Designing a Minibinder for a Glyoxalase Domain-Containing Protein

The target is a glyoxalase/fosfomycin resistance/dioxygenase domain-containing protein from Sordariomycetes.

Target sequence: MPSGGLEQTPPASSQARDDPGLQQRAGPTAARDSAPSSTTTLSAATPKLQSICPVFSTSDLDRWLDHYRTLGFDVDRYGDEYGFARLDGIEIHVSVNPDHDPATTAGCAYVRVDDADALHARWSTVEGGRGPAPVDTSYGLREGGHLDPDGNLIRYGSSITRPAQEEGA

Starting minibinder: MDIKKLRHDVGKAETPEEIREMQRIVSDLIDELEAEEDKSLETISMLITLEFFQNMLRSFLKEAEEEERRRQ

In silico complex, binder last:
Amino acid sequence: MPSGGLEQTPPASSQARDDPGLQQRAGPTAARDSAPSSTTTLSAATPKLQSICPVFSTSDLDRWLDHYRTLGFDVDRYGDEYGFARLDGIEIHVSVNPDHDPATTAGCAYVRVDDADALHARWSTVEGGRGPAPVDTSYGLREGGHLDPDGNLIRYGSSITRPAQEEGA
Amino acid sequence: MDIKKLRHDVGKAETPEEIREMQRIVSDLIDELEAEEDKSLETISMLITLEFFQNMLRSFLKEAEEEERRRQ
């Protein structure tokens, strides 16, 4: 029987991609400038990171999955203790924790989106969540947020108008 | 101050009175941090987070006031 500290992701073979680093070494013409000082020496000898998925917490897997499906995610589960939500190449996981406490175990993730207002318009109609309408922030993003029924927070931001432009202060 | 606890307290504020009290708390924290003359990265990060909490509370107050209007 699994213990409490469950980190069971999908079956280990779920990284189905055999992407062995298909990169062509050696430029046909020129080089491959392996200047490890700027790339990092760690990258030269260590595996490459490929993606990151936030792992949120819930005390009620069905409710969490239903909420994310209503937000527009394709949802799935592995047993009764772990769930997944996927949308547009973003993947969020959830671990079932009977002792879940929004003040201590709820997670937070930041999502870049092309249109924060459009996302708010879709997500603000979904029961069980709360979050502010997007505003232009002092750090150059138009940002909103969504707090799910377990207290997990998705902050999301889009570019205000144009990339790399001097904005009014 | 524990940011996760503050986020939780902000997220659970429901009545206009609760929300306004949280607004006062967040505003006082912002004023205190902005008074620092040479802000560390930690202080700047905190100010960004508190700005987001202000935005949340502003939206929550709007909802709560609309709900009170419907109940009369």
């Amino acid at each position: 029987m699994p213990s409490g500290g469950l980190e069971q992701t999908p079956p280990a073979s779920s990284q189905a991609r055999d992407d062995p680093g298909l990169q062509q070494r050696a430029g046909p013409t020129a080089a491959r400038d392996s200047a490890p000082s700027s790339t990092t020496t760690l990258s030269a000898a260590t595996p490459k990171l490929q993606s990151i998925c936030p792992v949120f917490s819930t005390s009620d897997l069905d409710r969490w999955l239903d909420h994310y499906r209503t937000l527009g995610f394709d949802v799935d589960r592995y047993g009764d203790e772990y769930g997944f939500a996927r949308l547009d190449g973003i993947e969020i996981h959830v671990s079932v924790n009977p002792d879940h406490d929004p003040a201590t175990t709820a997670g937070c993730a930041y999502v870049r989106v092309d249109d924060a207002d459009a996302l708010h318009a879709r997500w603000s109609t979904v029961e069980g969540g709360r979050g502010p309408a997007p505003v232009d922030t002092s750090y150059g993003l138009r940002e909103g947020g969504h707090l799910d029924p377990d207290g997990n927070l998705i902050r999301y931001g889009s570019s205000i108008t144009r990339p790399a432009q001097e904005e009014g202060a | 101050m524990d940011i996760k606890k503050l986020r939780h307290d902000v997220g659970k504020a429901e009545t206009p009175e609760e929300i306004r009290e949280m607004q006062r708390i967040v505003s006082d924290l912002i004023d205190e941090l902005e008074a620092e003359e040479d802000k560390s990265l930690e202080t700047i990060s905190m100010l960004i987070t508190l700005e987001f909490f202000q935005n949340m509370l502003r939206s929550f107050l709007k909802e709560a006031e609309e709900e009170e209007r419907r109940r009369q």

All structures and effects on binding are computed estimates, untested by experiment.

1. The predicted effect of binder mutations H8->Y + I48->Y, judged against the starting design, is an improvement. Y8 keeps histidine's place against target P102 and A103, and Y48 keeps isoleucine's against target Y139, which binder E51 now also touches. Broad aromatic rings may cover these loops better, though neither mutation is tested alone. Both enter the baseline, the best design so far.

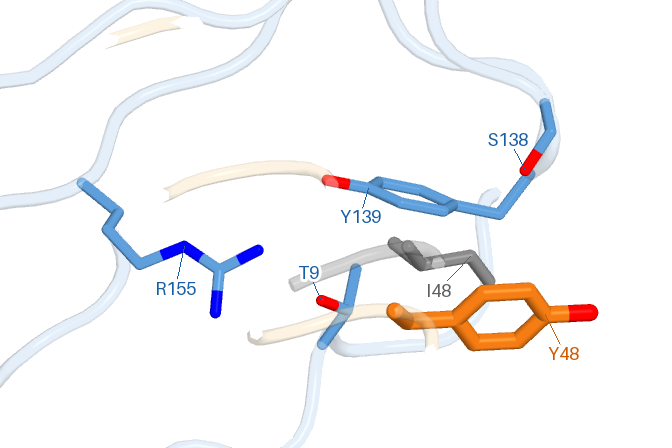
I48->Y near target S138 and Y139, with the old side chain gray, the new one orange and target residues blue. The close-ups each come from a single predicted structure, whose polar contacts are dashed; the text follows the consensus of the predictions, so the two can differ.

2. Per the model, R7->Q probably leaves recognition of the target about the same. In helix 1, arginine hydrogen-bonds to the target backbone at A106, whereas glutamine bonds at G107 and G151. Both rest against target L153. A neutral amide apparently serves as well as a positive charge here. The baseline keeps R7.

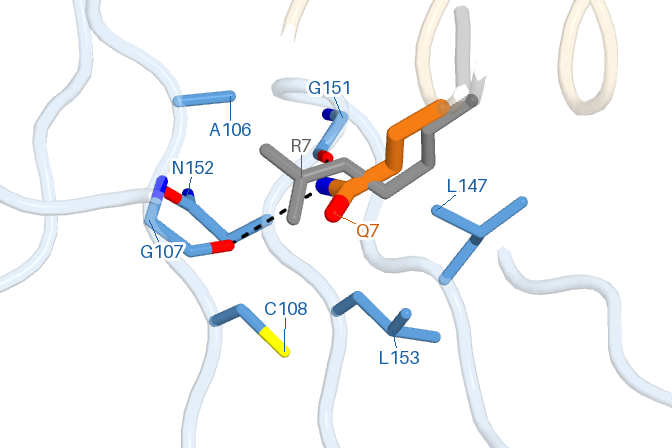
R7->Q near target A106, G107, G151 and L153.

3. Versus the baseline, K4->F + F53->L is predicted to bind far worse. Lysine lies against target T104 and hydrogen-bonds to its backbone, while the rigid phenylalanine only grazes target A103. Binder position 53 has no stable target contact either way, but could matter to the fold. Either mutation may be responsible, and neither is kept.

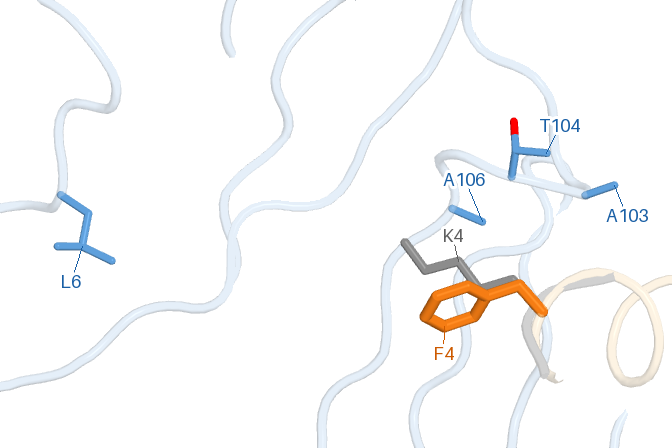
K4->F near target A103, T104 and A106.

4. The computed effect of L57->A on binding is positive. Neither side chain at this helix 3 position makes lasting contact with the target. Nearby, binder F60 gains contact with target P132, while binder M56 loses target L147. The benefit is probably indirect, perhaps because a smaller side chain lets the helix settle differently. A57 joins the baseline.

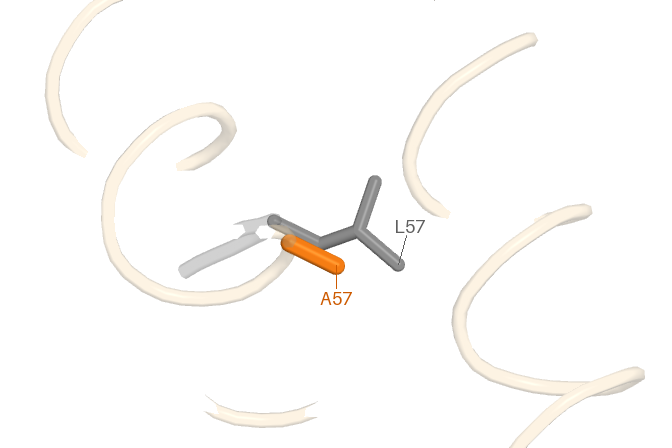
L57->A, with no target residue close enough to draw.

5. In simulations of the complex, the E51->D + F60->M variant binds far less favorably than the baseline. Glutamate lies along target T137, S138 and Y139, hydrogen-bonding to S138; the shorter aspartate loses those bonds and only brushes the site. Phenylalanine covers target R130, G131 and P132, but methionine retains just R130. Binder F52 also loses target E143. Both mutations plausibly cost something, and both are dropped.

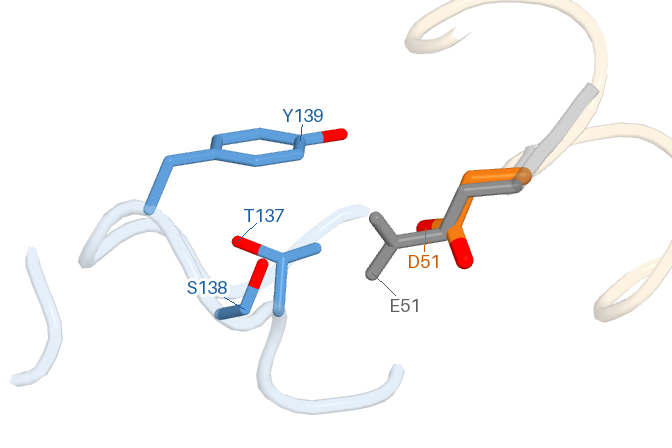
E51->D near target T137, S138 and Y139.

6. The predicted effect of F60->L, judged against the baseline, is a large reduction in binding. Leucine still meets target R130 but gives up G131 and P132. This single mutation suggests that hydrophobicity is not enough: a flat ring seems to suit the exposed glycine backbone and neighboring proline. F60 stays.

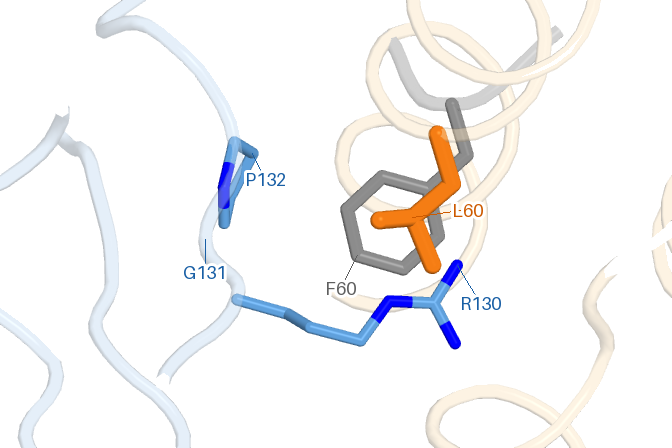
F60->L near target R130, G131 and P132.

7. Per the model, E14->F + N55->R probably impairs recognition severely. In the baseline, binder loop residue E14 skims target R130, and N55 sits against target V135. The variant cannot be placed reliably, so its contacts are unknown. Arginine might be too bulky beside the valine, but the two effects cannot be separated. The baseline stands.

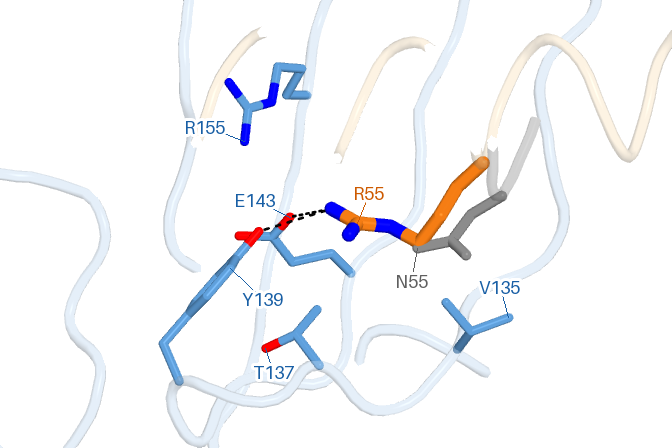
N55->R near target V135, T137 and E143.

8. Versus the baseline, G11->F + E14->Y is expected to bind much worse, and no dependable pose emerges. Binder G11 hydrogen-bonds through its backbone to target R130, an approach that a bulky ring could obstruct. However, position 14 also turns aromatic, as in step 7, so the glycine's role is not isolated. Neither mutation is retained.

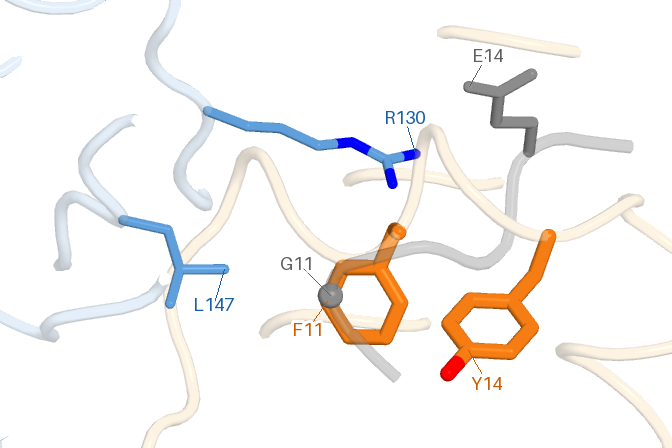
G11->F + E14->Y near target R130 and L147, with the variant laid onto the earlier design's pose.

9. The computed effect of R7->L + A13->K is strongly negative. Leucine cannot reproduce arginine's hydrogen bonds to the target backbone at A106 and G107, and only brushes target L147 and L153. K13 loses alanine's backbone bond to target R130, and binder S59 loses its bond to target A133. A new salt bridge from binder E63 to target R130 apparently cannot compensate. The pair is discarded.

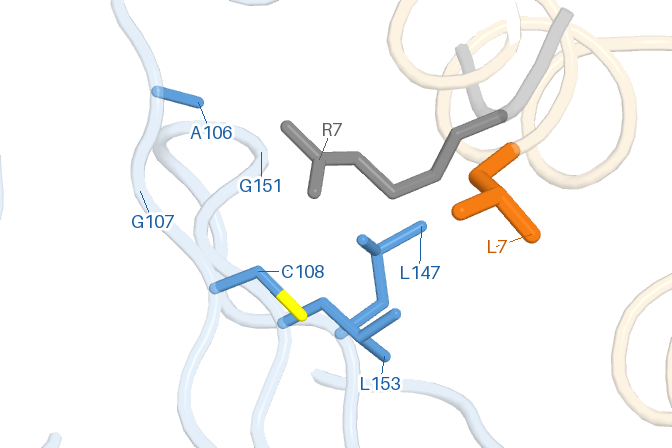
R7->L near target A106, G107, L147 and L153.

10. In simulations, the F60->M + E63->H variant binds much less favorably than the baseline. Methionine loses target G131 and P132 and scarcely reaches R130, while histidine gives up glutamate's marginal contact with target G131. Losing the ring is the likelier cause, given step 6, though H63 may contribute. The baseline is unchanged.

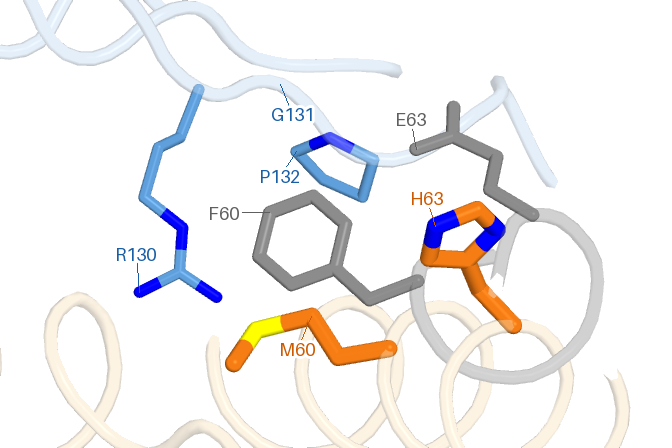
F60->M + E63->H near target R130, G131 and P132.

11. The predicted effect of F52->H + F60->Q, judged against the baseline, is a steep drop in binding, with no trustworthy pose. Binder F52 normally rests on target P132 and strand residues E143, G144, G145, L153 and R155. Making both phenylalanines polar probably removes much of the hydrophobic surface that holds helix 3 on the target. Both phenylalanines stay.

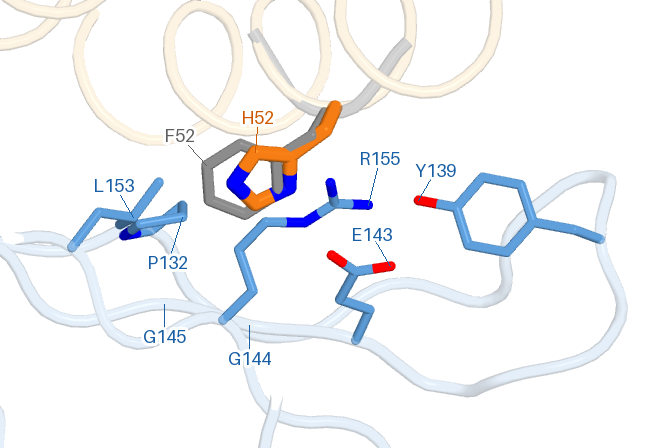
F52->H near target P132, E143, G145, L153 and R155, with the variant laid onto the earlier design's pose.

12. Per the model, A13->L + Y48->W probably weakens recognition greatly. L13 preserves the backbone bond to target R130, and W48 keeps target Y139 while adding target P10. Binder R7 gains target L147, and binder E63 forms a salt bridge with target R130, but binder F60 loses target P132. These contacts do not readily explain so large a decline. Both mutations are rejected.

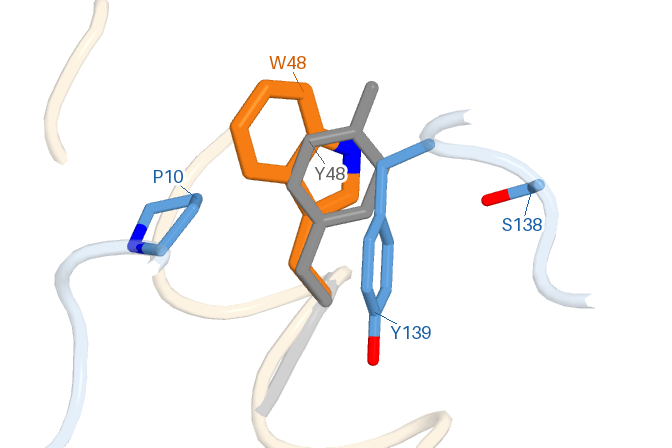
Y48->W near target P10, S138 and Y139, with the old binder laid onto the new pose.

13. Versus the baseline, K4->G + F52->D is predicted to bind far worse, and its placement is uncertain. Glycine removes the side chain that meets target T104 and can loosen a helix. Aspartate puts a charge where phenylalanine covered the target's strands. Either could be damaging, and neither is carried forward.

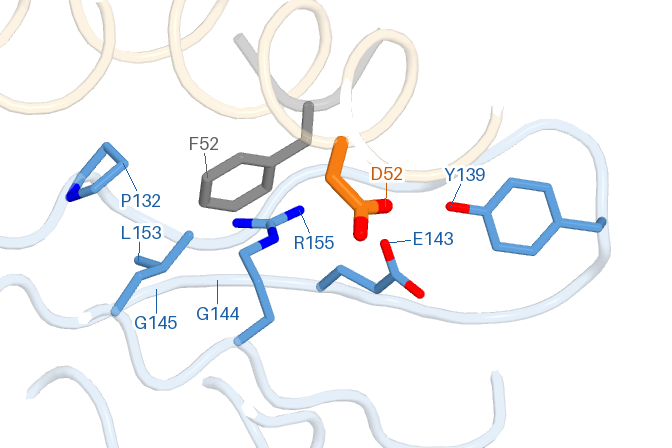
F52->D near target P132, E143, L153 and R155.

14. The computed effect of A13->R + F60->L is sharply negative, leaving no reliable pose to inspect. Both original residues meet target R130, which an arginine at binder position 13 might repel. Yet F60->L alone already causes a large predicted loss, so arginine's share is unknown. The baseline holds.

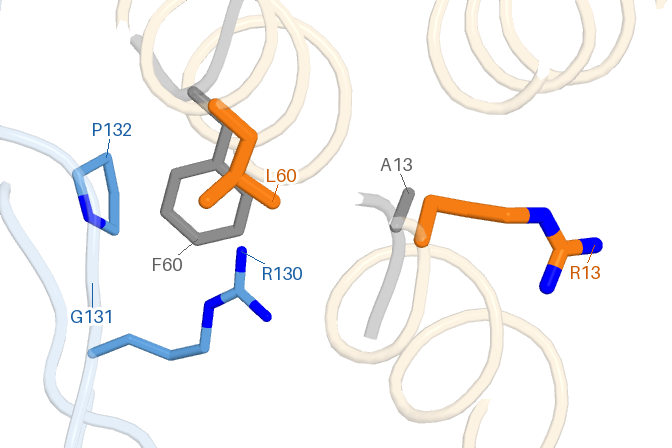
A13->R + F60->L near target R130, G131 and P132.

15. In simulations, the K4->I + R7->Q variant binds more favorably than the baseline. Isoleucine trades lysine's hydrogen bond for nonpolar contact with target T104 and A106. Glutamine bonds to the target backbone at G107 and G151 and stays against L153, while binder M56 regains target L147. Since R7->Q was neutral in step 2, I4 may supply the gain, but that earlier baseline differed and the mutations could cooperate. Both are adopted.

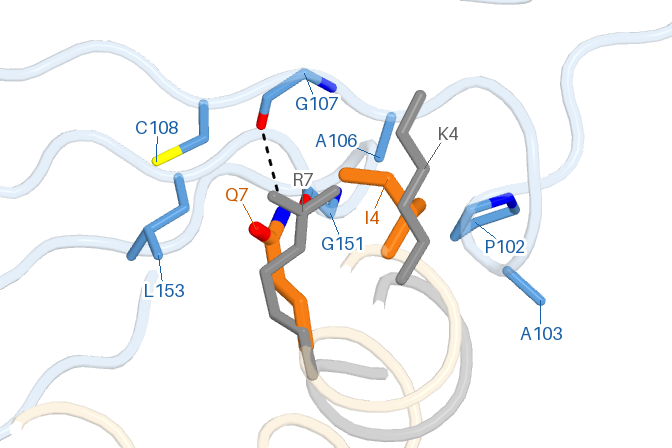
K4->I + R7->Q near target A103, A106, G107, G151 and L153.

16. The predicted effect of F52->D, judged against the baseline, is a large reduction in binding. Aspartate forms a salt bridge with target R155, but sits near the like-charged target E143 and abandons P132, G145 and L153. Binder E51 loses part of its hold on target T137 and S138, while binder K5 gains a backbone bond to target A103. The new polar contacts seem a poor exchange for a broad aromatic face. F52 stays.

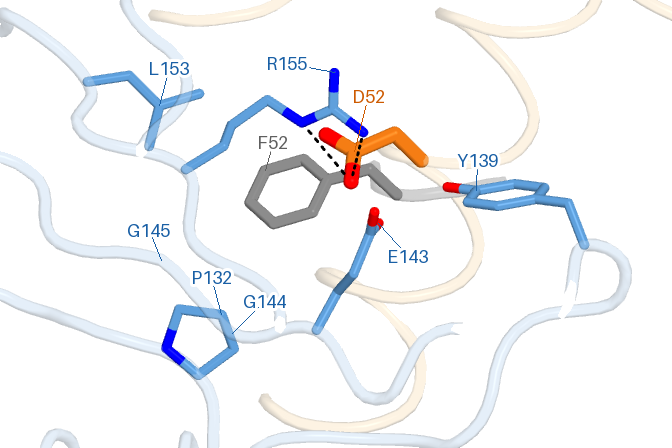
F52->D near target P132, E143, G145, L153 and R155.

The best design is that of step 15, carrying K4->I + R7->Q + H8->Y + I48->Y + L57->A. It has a confidently modeled interface and is predicted to bind far better than the start.

Final minibinder: MDIIKLQYDVGKAETPEEIREMQRIVSDLIDELEAEEDKSLETISMLYTLEFFQNMARSFLKEAEEEERRRQ

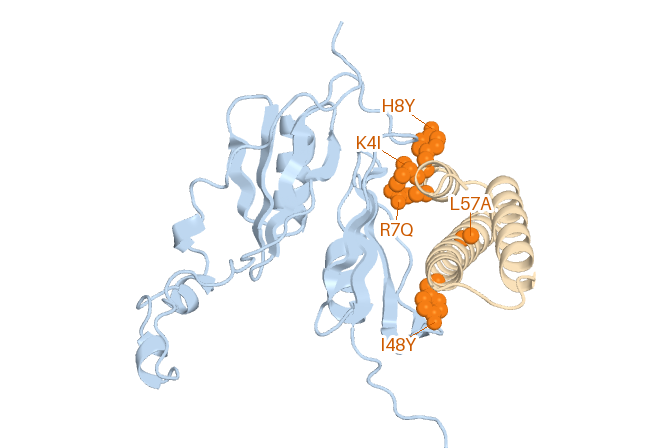
The final complex, with the target pale blue, the binder pale orange and side chains that differ from the start as orange spheres.

For this target, the predictions most clearly favor two phenylalanines on binder helix 3: F52 over the strands and P132, and F60 along the R130 to P132 loop. The favored design surrounds them with Y48 against target Y139, a glutamate at 51 long enough to reach target S138, and N55, M56 and S59 beside target V135, L147 and A133, respectively. Behind this face, alanine is preferred to leucine at 57.

On helix 1, the predictions favor a hydrogen-bond donor at 7, either glutamine or arginine, flanked by I4 and Y8 against the target loop from P102 to A106. Small residues at binder positions 11 and 13 offer their backbones to target R130.

The clearest things to avoid are aspartate at 52 and leucine at 60. Shortening E51, making position 7 nonpolar, and adding bulk at 11, 13, 14 or 55 also look unfavorable, although that evidence comes only from paired mutations.